The target is the RNA polymerase sigma-24 subunit (ECF subfamily) from Bacillaceae.

Target sequence: MPMEEFDELYFKYSDRIYSYILLMVGDKQIAEDLTQETFVKMFRNREQFQEQSQFSTWLISIARNCTIDYLRKQKPLFLWPFDRLTSITAKDTVEMKVEKNEAVGELYRQISMLKQKYKEVIILRKIQELSIKETADILGWSEGKVKMVTHRAMEKLRLHMKEEVDVHETIR

Starting binder: SKSLSEVMAGWSDEALQLYFKGWWLVPQIQRDLKNDELYRQADEVIAELIEKYGIERKDLAKLISMVEKLRRMQ

Modelled complex:
């Protein structure tokens, strides 16, 4: 486990971890706090990393565990408010491969409106670009379930994006 | 003799979290070099690490040096 350059590991992965958490929780301050907690747990558990998976995948699994633990403590009546994601900007997600503009904000808003299982799989498969196998390992699903749920989530996103285009063209 | 990683292993989780907040602020400052509030927060993080958690300045040298470099670019 290469821990010689810990500040370099932080710079390499922190934006990616923050972006993952931000899409899950929809609050910049909470995402910042959970990002730091993720790196603390990474540091404490660094000798447990098994090279059977990529380091980024292992780190995302830690981030997910921190995030789910947070959500369970908060969430008996907590609804993920739509308004939190309207403040997400391209600067907050610099390592994401999506364009830095209003289209990026709209994509994130549509993802935030998905039910939890669809949201998680889209973030892991399409935003974080994890494999079906890696996603299955993180979620505790079969690969078949990952494929099926990903397909359904993409269908839901396509329908919402088509509706937005139709409304926009009607106005013009 | 001891690496920074070995020294950090002795820090509390709260100190580690604050240390990583310091490194979180660096790219924020890089994106907004004239934002005095970000420098104030970085200074507070460094001061708290030293004063509350007893961390030696030499063990924060990379973070301190980076913040000072950005301040000179301001």
């Amino acid at each position: 486990m290469p821990m010689e350059e810990f500040d370099e590991l932080y710079f390499k992965y922190s934006d990616r971890i923050y972006s993952y958490i931000l899409l899950m929780v929809g609050d910049k301050q909470i995402a910042e706090d959970l990002t730091q907690e993720t790196f603390v747990k990474m540091f404490r558990n660094r000798e447990q990393f098994q090279e059977q998976s990529q380091f980024s995948t292992w780190l995302i699994s830690i981030a997910r565990n921190c995030t789910i633990d947070y959500l369970r403590k908060q969430k008996p009546l907590f609804l993920w408010p739509f308004d939190r994601l309207t403040s997400i900007t391209a600067k907050d997600t610099v390592e994401m491969k999506v364009e830095k503009n209003e289209a990026v904000g709209e994509l994130y808003r549509q993802i935030s409106m998905l039910k939890q299982k669809y949201k998680e799989v889209i973030i892991l498969r399409k935003i974080q670009e994890l494999s079906i196998k890696e996603t299955a390992d993180i979620l505790g699903w079969s690969e078949g379930k990952v494929k099926m749920v990903t397909h359904r989530a993409m269908e839901k996103l396509r329908l919402h994006m088509k509706e937005e285009v139709d409304v926009h063209e009607t106005i013009r | 003799s001891k690496s920074l990683s070995e020294v950090m292993a002795g820090w509390s989780d709260e100190a580690l979290q604050l240390y990583f907040k310091g490194w979180w602020l660096v790219p924020q400052i890089q994106r907004d070099l004239k934002n005095d509030e970000l420098y104030r927060q970085a200074d507070e993080v460094i001061a708290e690490l030293i004063e509350k958690y007893g961390i030696e300045r030499k063990d924060l040298a990379k973070l301190i040096s980076m913040v000072e470099k950005l301040r000179r670019m301001q």

All structures and outcomes here are computed predictions, with no measurements behind them.

## Trial 1

Are M8I, W11D and L16I together expected to increase affinity?

Result: No; a large decrease is expected. In the parent sequence, Met8 and Leu16 pack against target Phe43, while Trp11 makes a backbone hydrogen bond to target Arg44. The variant cannot be placed reliably, and no single substitution can be blamed.

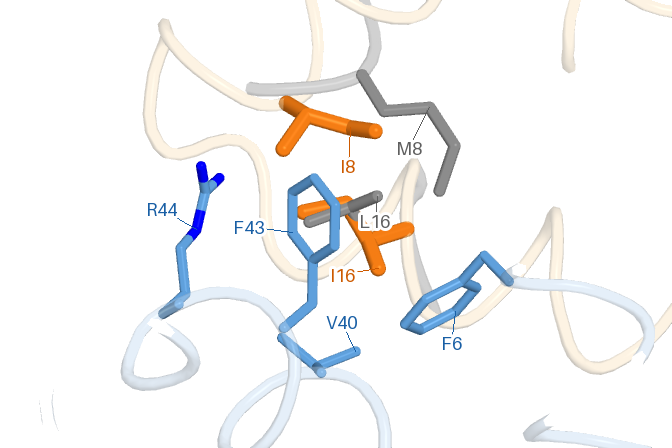
M8I and L16I, overlaid on the parent pose near target Phe43, with old side chains gray, new ones orange and target residues blue. Here and below, any dashes link polar atoms that lie close in one sampled model; only those that persist from model to model count as bonds in the text.

## Trial 2

Is the D13P variant predicted to be the better binder?

Result: No, predicted far worse. Asp13, in binder helix 2, packs against target Val40 and forms a salt bridge with Arg44. Uncharged proline only grazes them, and binder Ala9 loses its backbone hydrogen bond to Arg44.

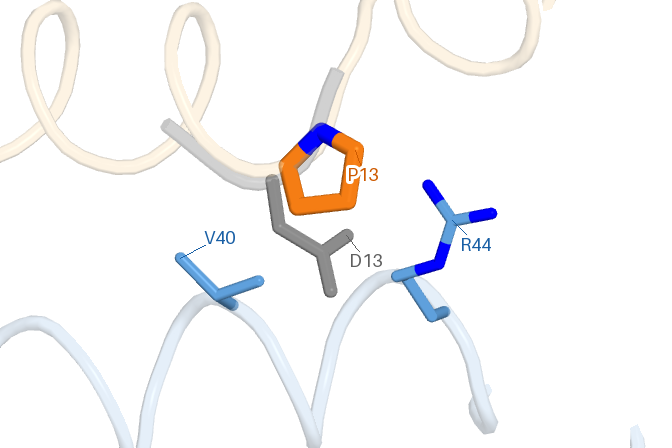
D13P with target Val40 and Arg44.

## Trial 3

Does D13K outperform the parent sequence in predicted binding?

Result: No, it underperforms. Lysine also forfeits the salt bridge and Ala9's hydrogen bond, while binder Gln17 shifts from target Asp33 and Gln36 to Val40. Both replacements suggest that target Arg44 favors a negative partner here.

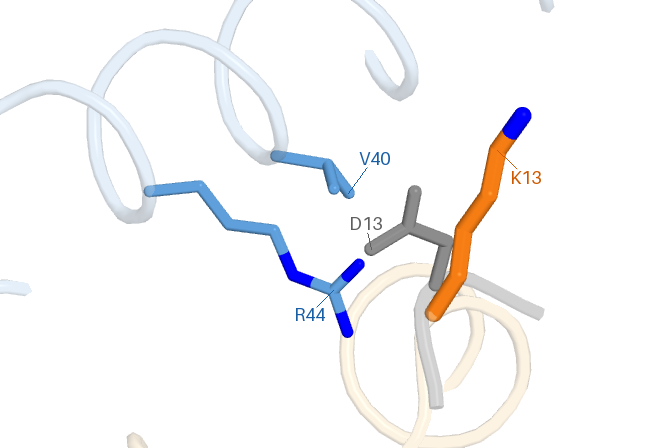
D13K with target Val40 and Arg44.

## Trial 4

Imagine changing only M8L. How would predicted affinity compare?

Result: Much lower. Leucine, in binder helix 1, packs against target Phe43 just as methionine does, so the contacts do not explain the drop.

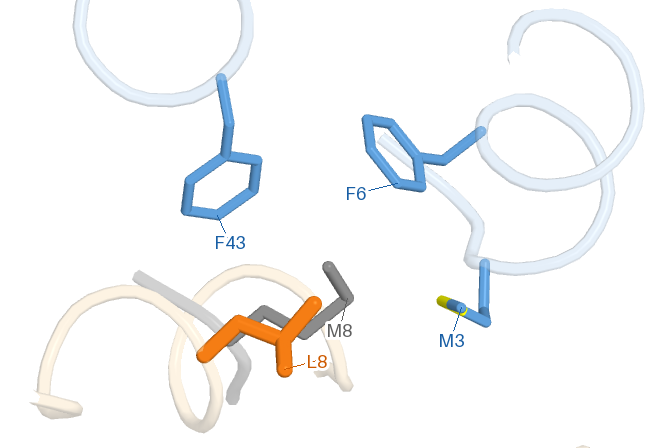
M8L with target Met3, Phe6 and Phe43.

## Trial 5

In which direction do A9S, S12P and Q17E push predicted binding?

Result: Downward. Binder Ser9 gives up packing against target Phe43 but gains a hydrogen bond to Arg46, and position 12 remains peripheral. Glu17 touches target Val40, losing glutamine's contact with Gln36 and hydrogen bond to the Asp33 backbone. Glutamate cannot donate that bond, which may contribute.

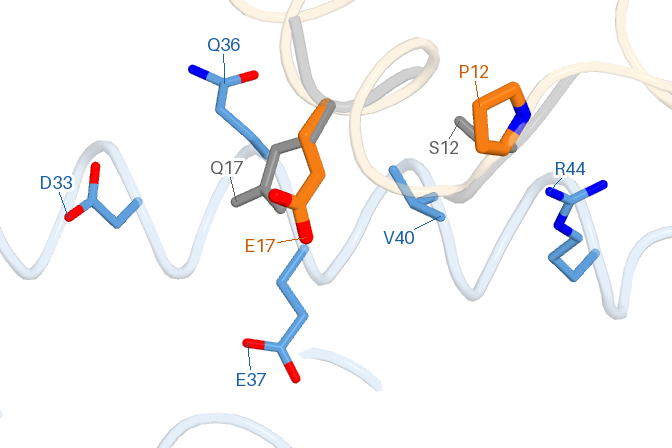
Q17E and S12P with target Asp33, Gln36, Val40 and Arg44.

## Trial 6

Is W23I expected to increase affinity?

Result: No; a decrease is expected. Trp23, in binder helix 2, spans target Asp7, Tyr10 and Phe11, whereas isoleucine reaches only the aromatic pair. Despite new contacts elsewhere, this surface seems to prefer the broad indole ring.

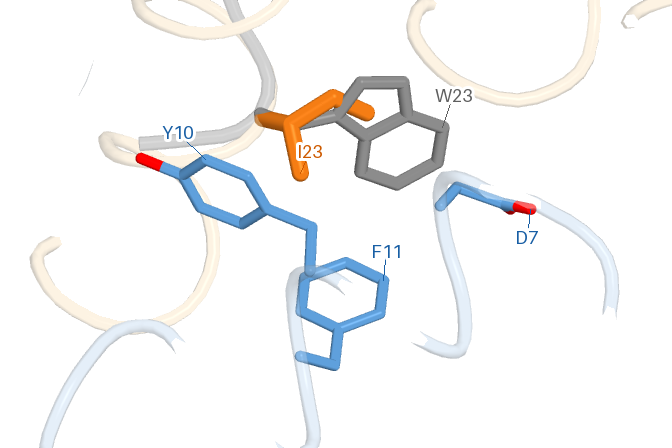
W23I with target Asp7, Tyr10 and Phe11.

## Trial 7

Is the variant with L16I, F20W and V26F predicted to bind better?

Result: No, predicted far worse. Binder Ile16 retains target Val40 and Phe43, but Trp20 trades Gln36 and Val40 for Asp7, and Phe26 loses valine's contact with Phe11. Binder Gln17 also disengages. The larger rings may fit poorly, though neither is tested alone.

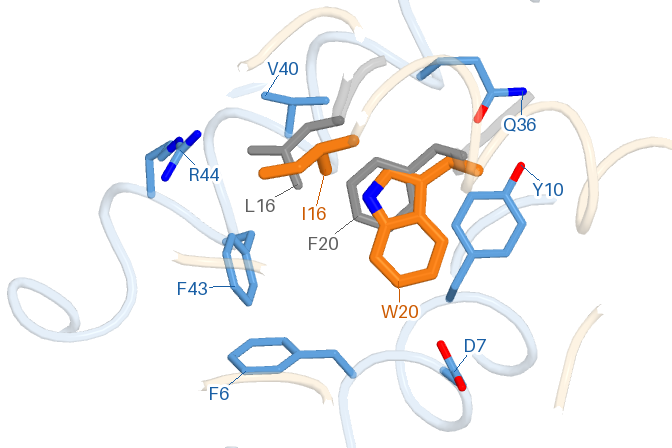
F20W and L16I with target Phe6, Tyr10, Val40 and Phe43.

## Trial 8

Does F20Y outperform the parent sequence in predicted binding?

Result: No, it falls far short. Binder Phe20 sits among target Phe6, Tyr10, Gln36, Phe39 and Val40. Tyrosine keeps most of these but loses Phe6 and a backbone hydrogen bond to Tyr10. Its hydroxyl is probably costly to bury in this largely nonpolar pocket.

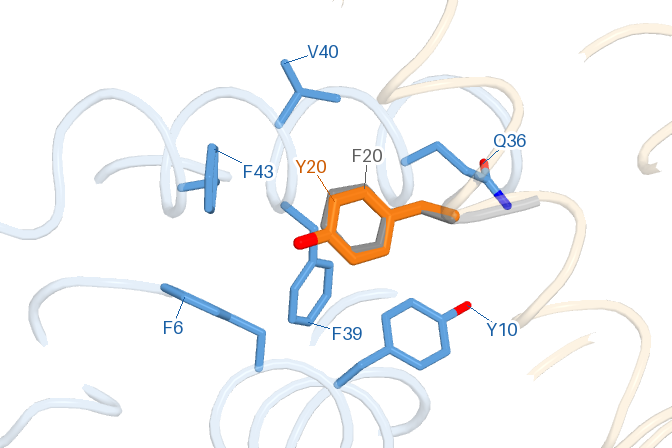
F20Y with target Phe6, Tyr10, Phe39 and Val40.

## Trial 9

Suppose the only substitution is D59N. How would predicted affinity compare?

Result: Higher, and this variant becomes the parent sequence. Position 59, in binder helix 4, has no lasting target contact before or after. Binder Pro27 gains target Phe11 while Phe20 loses Gln36, which does not clearly explain the gain. Removing a negative charge may help indirectly.

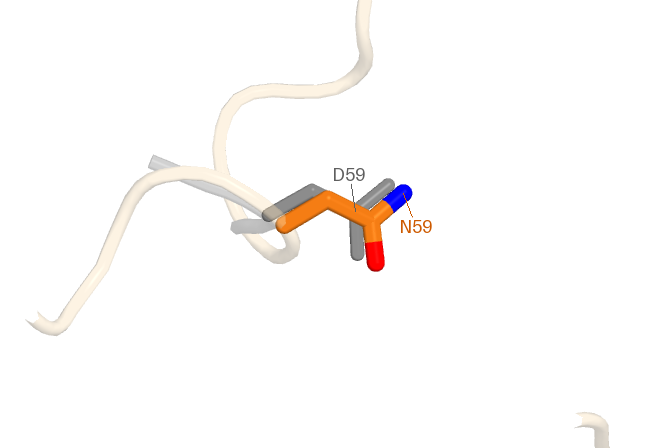
D59N, with no target residue close enough to draw.

## Trial 10

Which way do F20N, K21R and W23E push predicted binding?

Result: Sharply downward, with no reliable placement on the target. Binder Lys21 is marginal, but Phe20 and Trp23 together cover target Tyr10, Phe11, Phe39 and Val40. Making both polar plausibly removes the hydrophobic center of the interface.

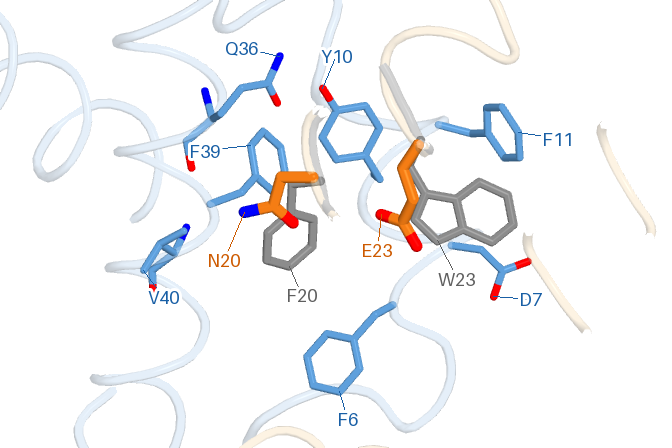
F20N and W23E, overlaid on the parent pose near target Tyr10, Phe11 and Phe39.

## Trial 11

Is V26M expected to increase affinity?

Result: No; a decrease is expected. Both side chains pack against target Phe11, and binder Met66 joins in. However, binder Gln17 loses its hydrogen bond to target Asp33, and Trp24 loses Gln36. The longer side chain may nudge helix 2 out of position.

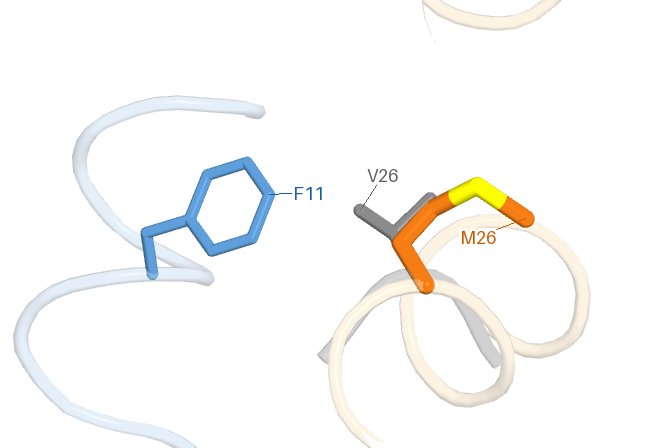
V26M with target Phe11.

## Trial 12

Is the variant with M8G, F20W and W23F predicted to bind better?

Result: No, predicted far worse. Binder Gly8 loses target Phe43, and the binder relocates: Trp20 now lies against target Leu107, Ile122 and Met154, among others, and Phe23 against Ala103, Glu106 and Leu107. Altering these anchors together apparently undermines the original fit.

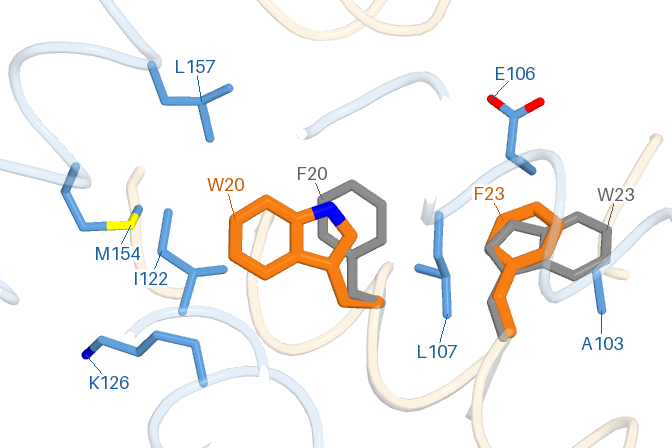
F20W and W23F near target Leu107, Ile122 and Met154, with the old binder overlaid on the new pose.

## Trial 13

Do S1E, P27K and S65D together outperform the parent sequence in predicted binding?

Result: Yes, and all three are carried forward. Binder positions 1 and 65 stay clear of the target. Where Pro27 touches only target Phe11, Lys27 packs against Tyr10 and Phe11, hydrogen-bonds to the Phe11 backbone and forms a salt bridge with Asp15. Binder Trp24 also gains a hydrogen bond to target Glu32. Lysine's long hydrocarbon stem and positive tip suit this aromatic and acidic patch, though its contribution is not isolated.

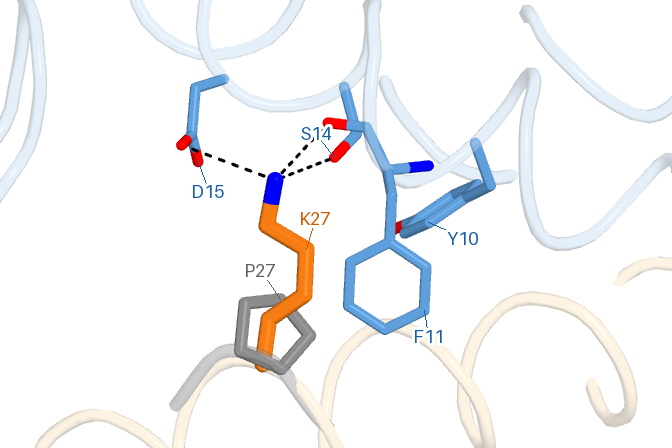
P27K with target Tyr10, Phe11, Ser14 and Asp15.

## Trial 14

Imagine M8L in this parent sequence. How would predicted affinity compare?

Result: Roughly unchanged, and the parent stays. Both side chains pack against target Phe6 and Phe43. Binder Leu4 and Ser5 gain contacts, while Lys62 loses its salt bridge to target Glu5. The contrast with trial 4 suggests that leucine's cost depends on the surrounding sequence.

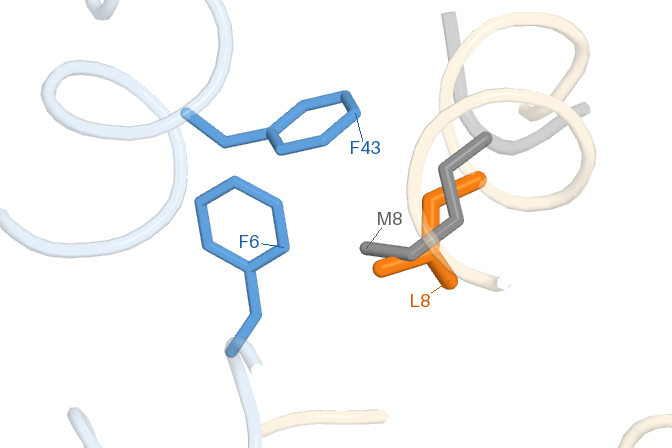
M8L with target Phe6 and Phe43.

## Trial 15

In which direction do G10A, E56K and A61S push predicted binding?

Result: Neither way, so they are not kept. These binder positions make no persistent target contact before or after. Binder Lys62 again loses target Glu5, suggesting that this salt bridge is dispensable.

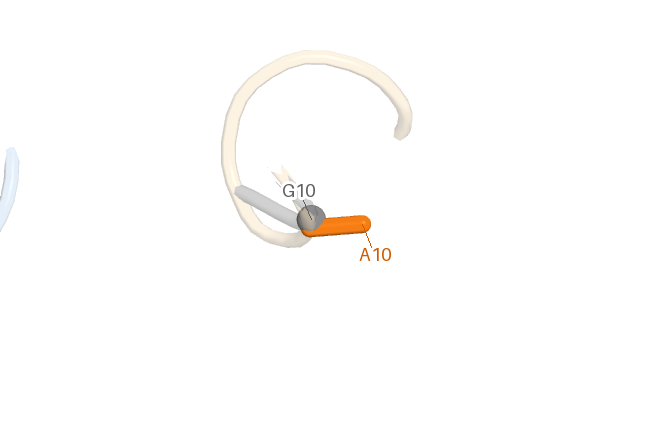
G10A, with no target residue close enough to draw.

## Trial 16

Are K27R, R31I and K62E together expected to increase affinity?

Result: No; a decrease is expected. Binder Arg27 keeps the salt bridge to target Asp15 but loses Tyr10 and Phe11. Ile31 gives up arginine's contacts with target Asp15 and Met96. Glu62 replaces salt bridges to target Glu5 and Asp7 with a like charge beside Asp7. Poorer charge matching probably contributes, but the three effects cannot be separated.

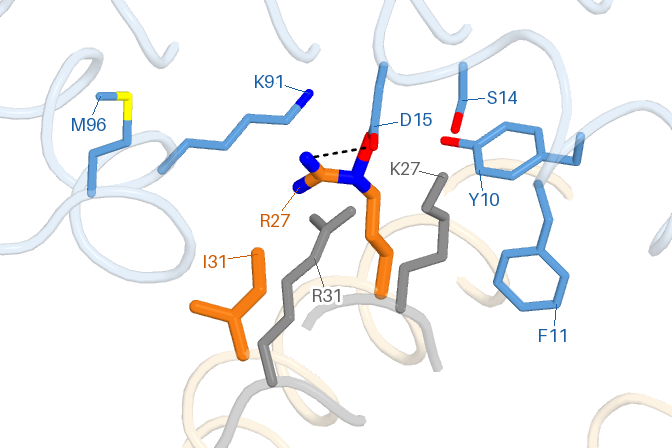
K27R and R31I with target Tyr10, Phe11, Asp15 and Met96.

## Trial 17

Is the L16P variant predicted to be the better binder?

Result: No, predicted far worse. Binder Leu16 packs against target Val40, Phe43 and Arg44, while proline retains only Val40. Binder Ala9 and Trp11 also lose their backbone hydrogen bonds to Arg44. Proline is shorter and lacks a backbone NH, so it probably both leaves a gap and distorts helix 2.

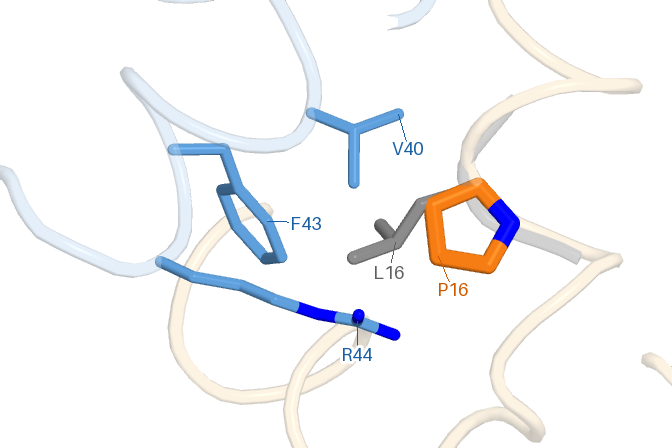
L16P with target Val40, Phe43 and Arg44.

## Trial 18

Do K2E, S3K and G10A together outperform the parent sequence in predicted binding?

Result: No, performance is on par, and the parent stays. These positions near the binder's N-terminus have no stable target contact in either version. Binder Ala9 loses its packing against target Phe43 without evident cost.

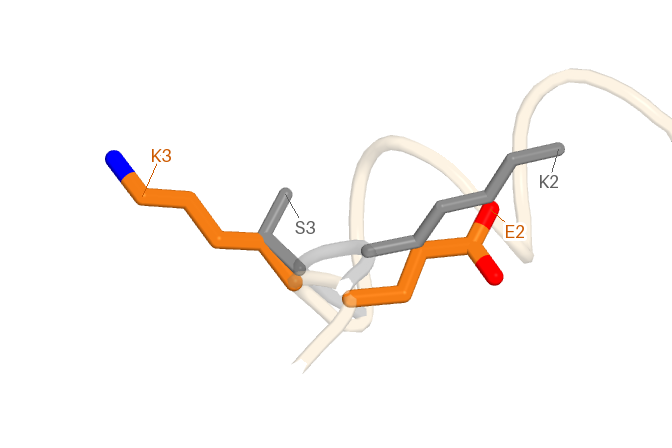
K2E and S3K, with no target residue close enough to draw.

## What the predictions favor

The best design comes from trial 13 and carries S1E, P27K, D59N and S65D. It is predicted to bind far better than the starting binder, with a confidently modelled interface.

Final sequence: EKSLSEVMAGWSDEALQLYFKGWWLVKQIQRDLKNDELYRQADEVIAELIEKYGIERKNLAKLIDMVEKLRRMQ

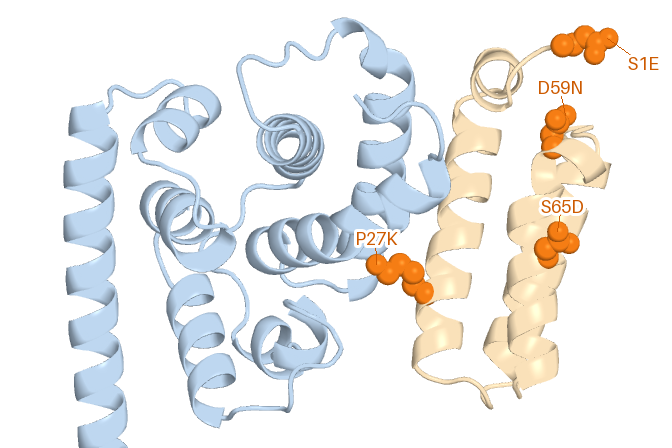
The final complex, with the target pale blue, the binder pale orange and side chains that differ from the start as orange spheres.

The predictions favor a hydrophobic center built mainly on binder helix 2. Phe20 fits among target Tyr10, Phe39 and Val40, Trp23 covers Tyr10 and Phe11, and compact Val26 rests against Phe11. Binder Leu16 and Met8 cover target Phe43, with leucine at position 8 tolerated only in the improved sequence.

Around this center, they favor matched polar groups. Binder Asp13 pairs with target Arg44, which also bonds to the backbone of Ala9 and Trp11. Binder Gln17 and Trp24 hydrogen-bond to the target's Asp33 backbone and Glu32, respectively. Binder Lys27 and Arg31 meet target Asp15, and Lys62 meets Asp7, although these basic residues are tested only in combinations. Away from the interface, asparagine is favored over aspartate at position 59.

The predictions argue against proline at binder positions 13 or 16, lysine at 13, a polar or larger side chain at 20, a smaller one at 23, a longer one at 26, and probably negative charge facing the target's acidic residues.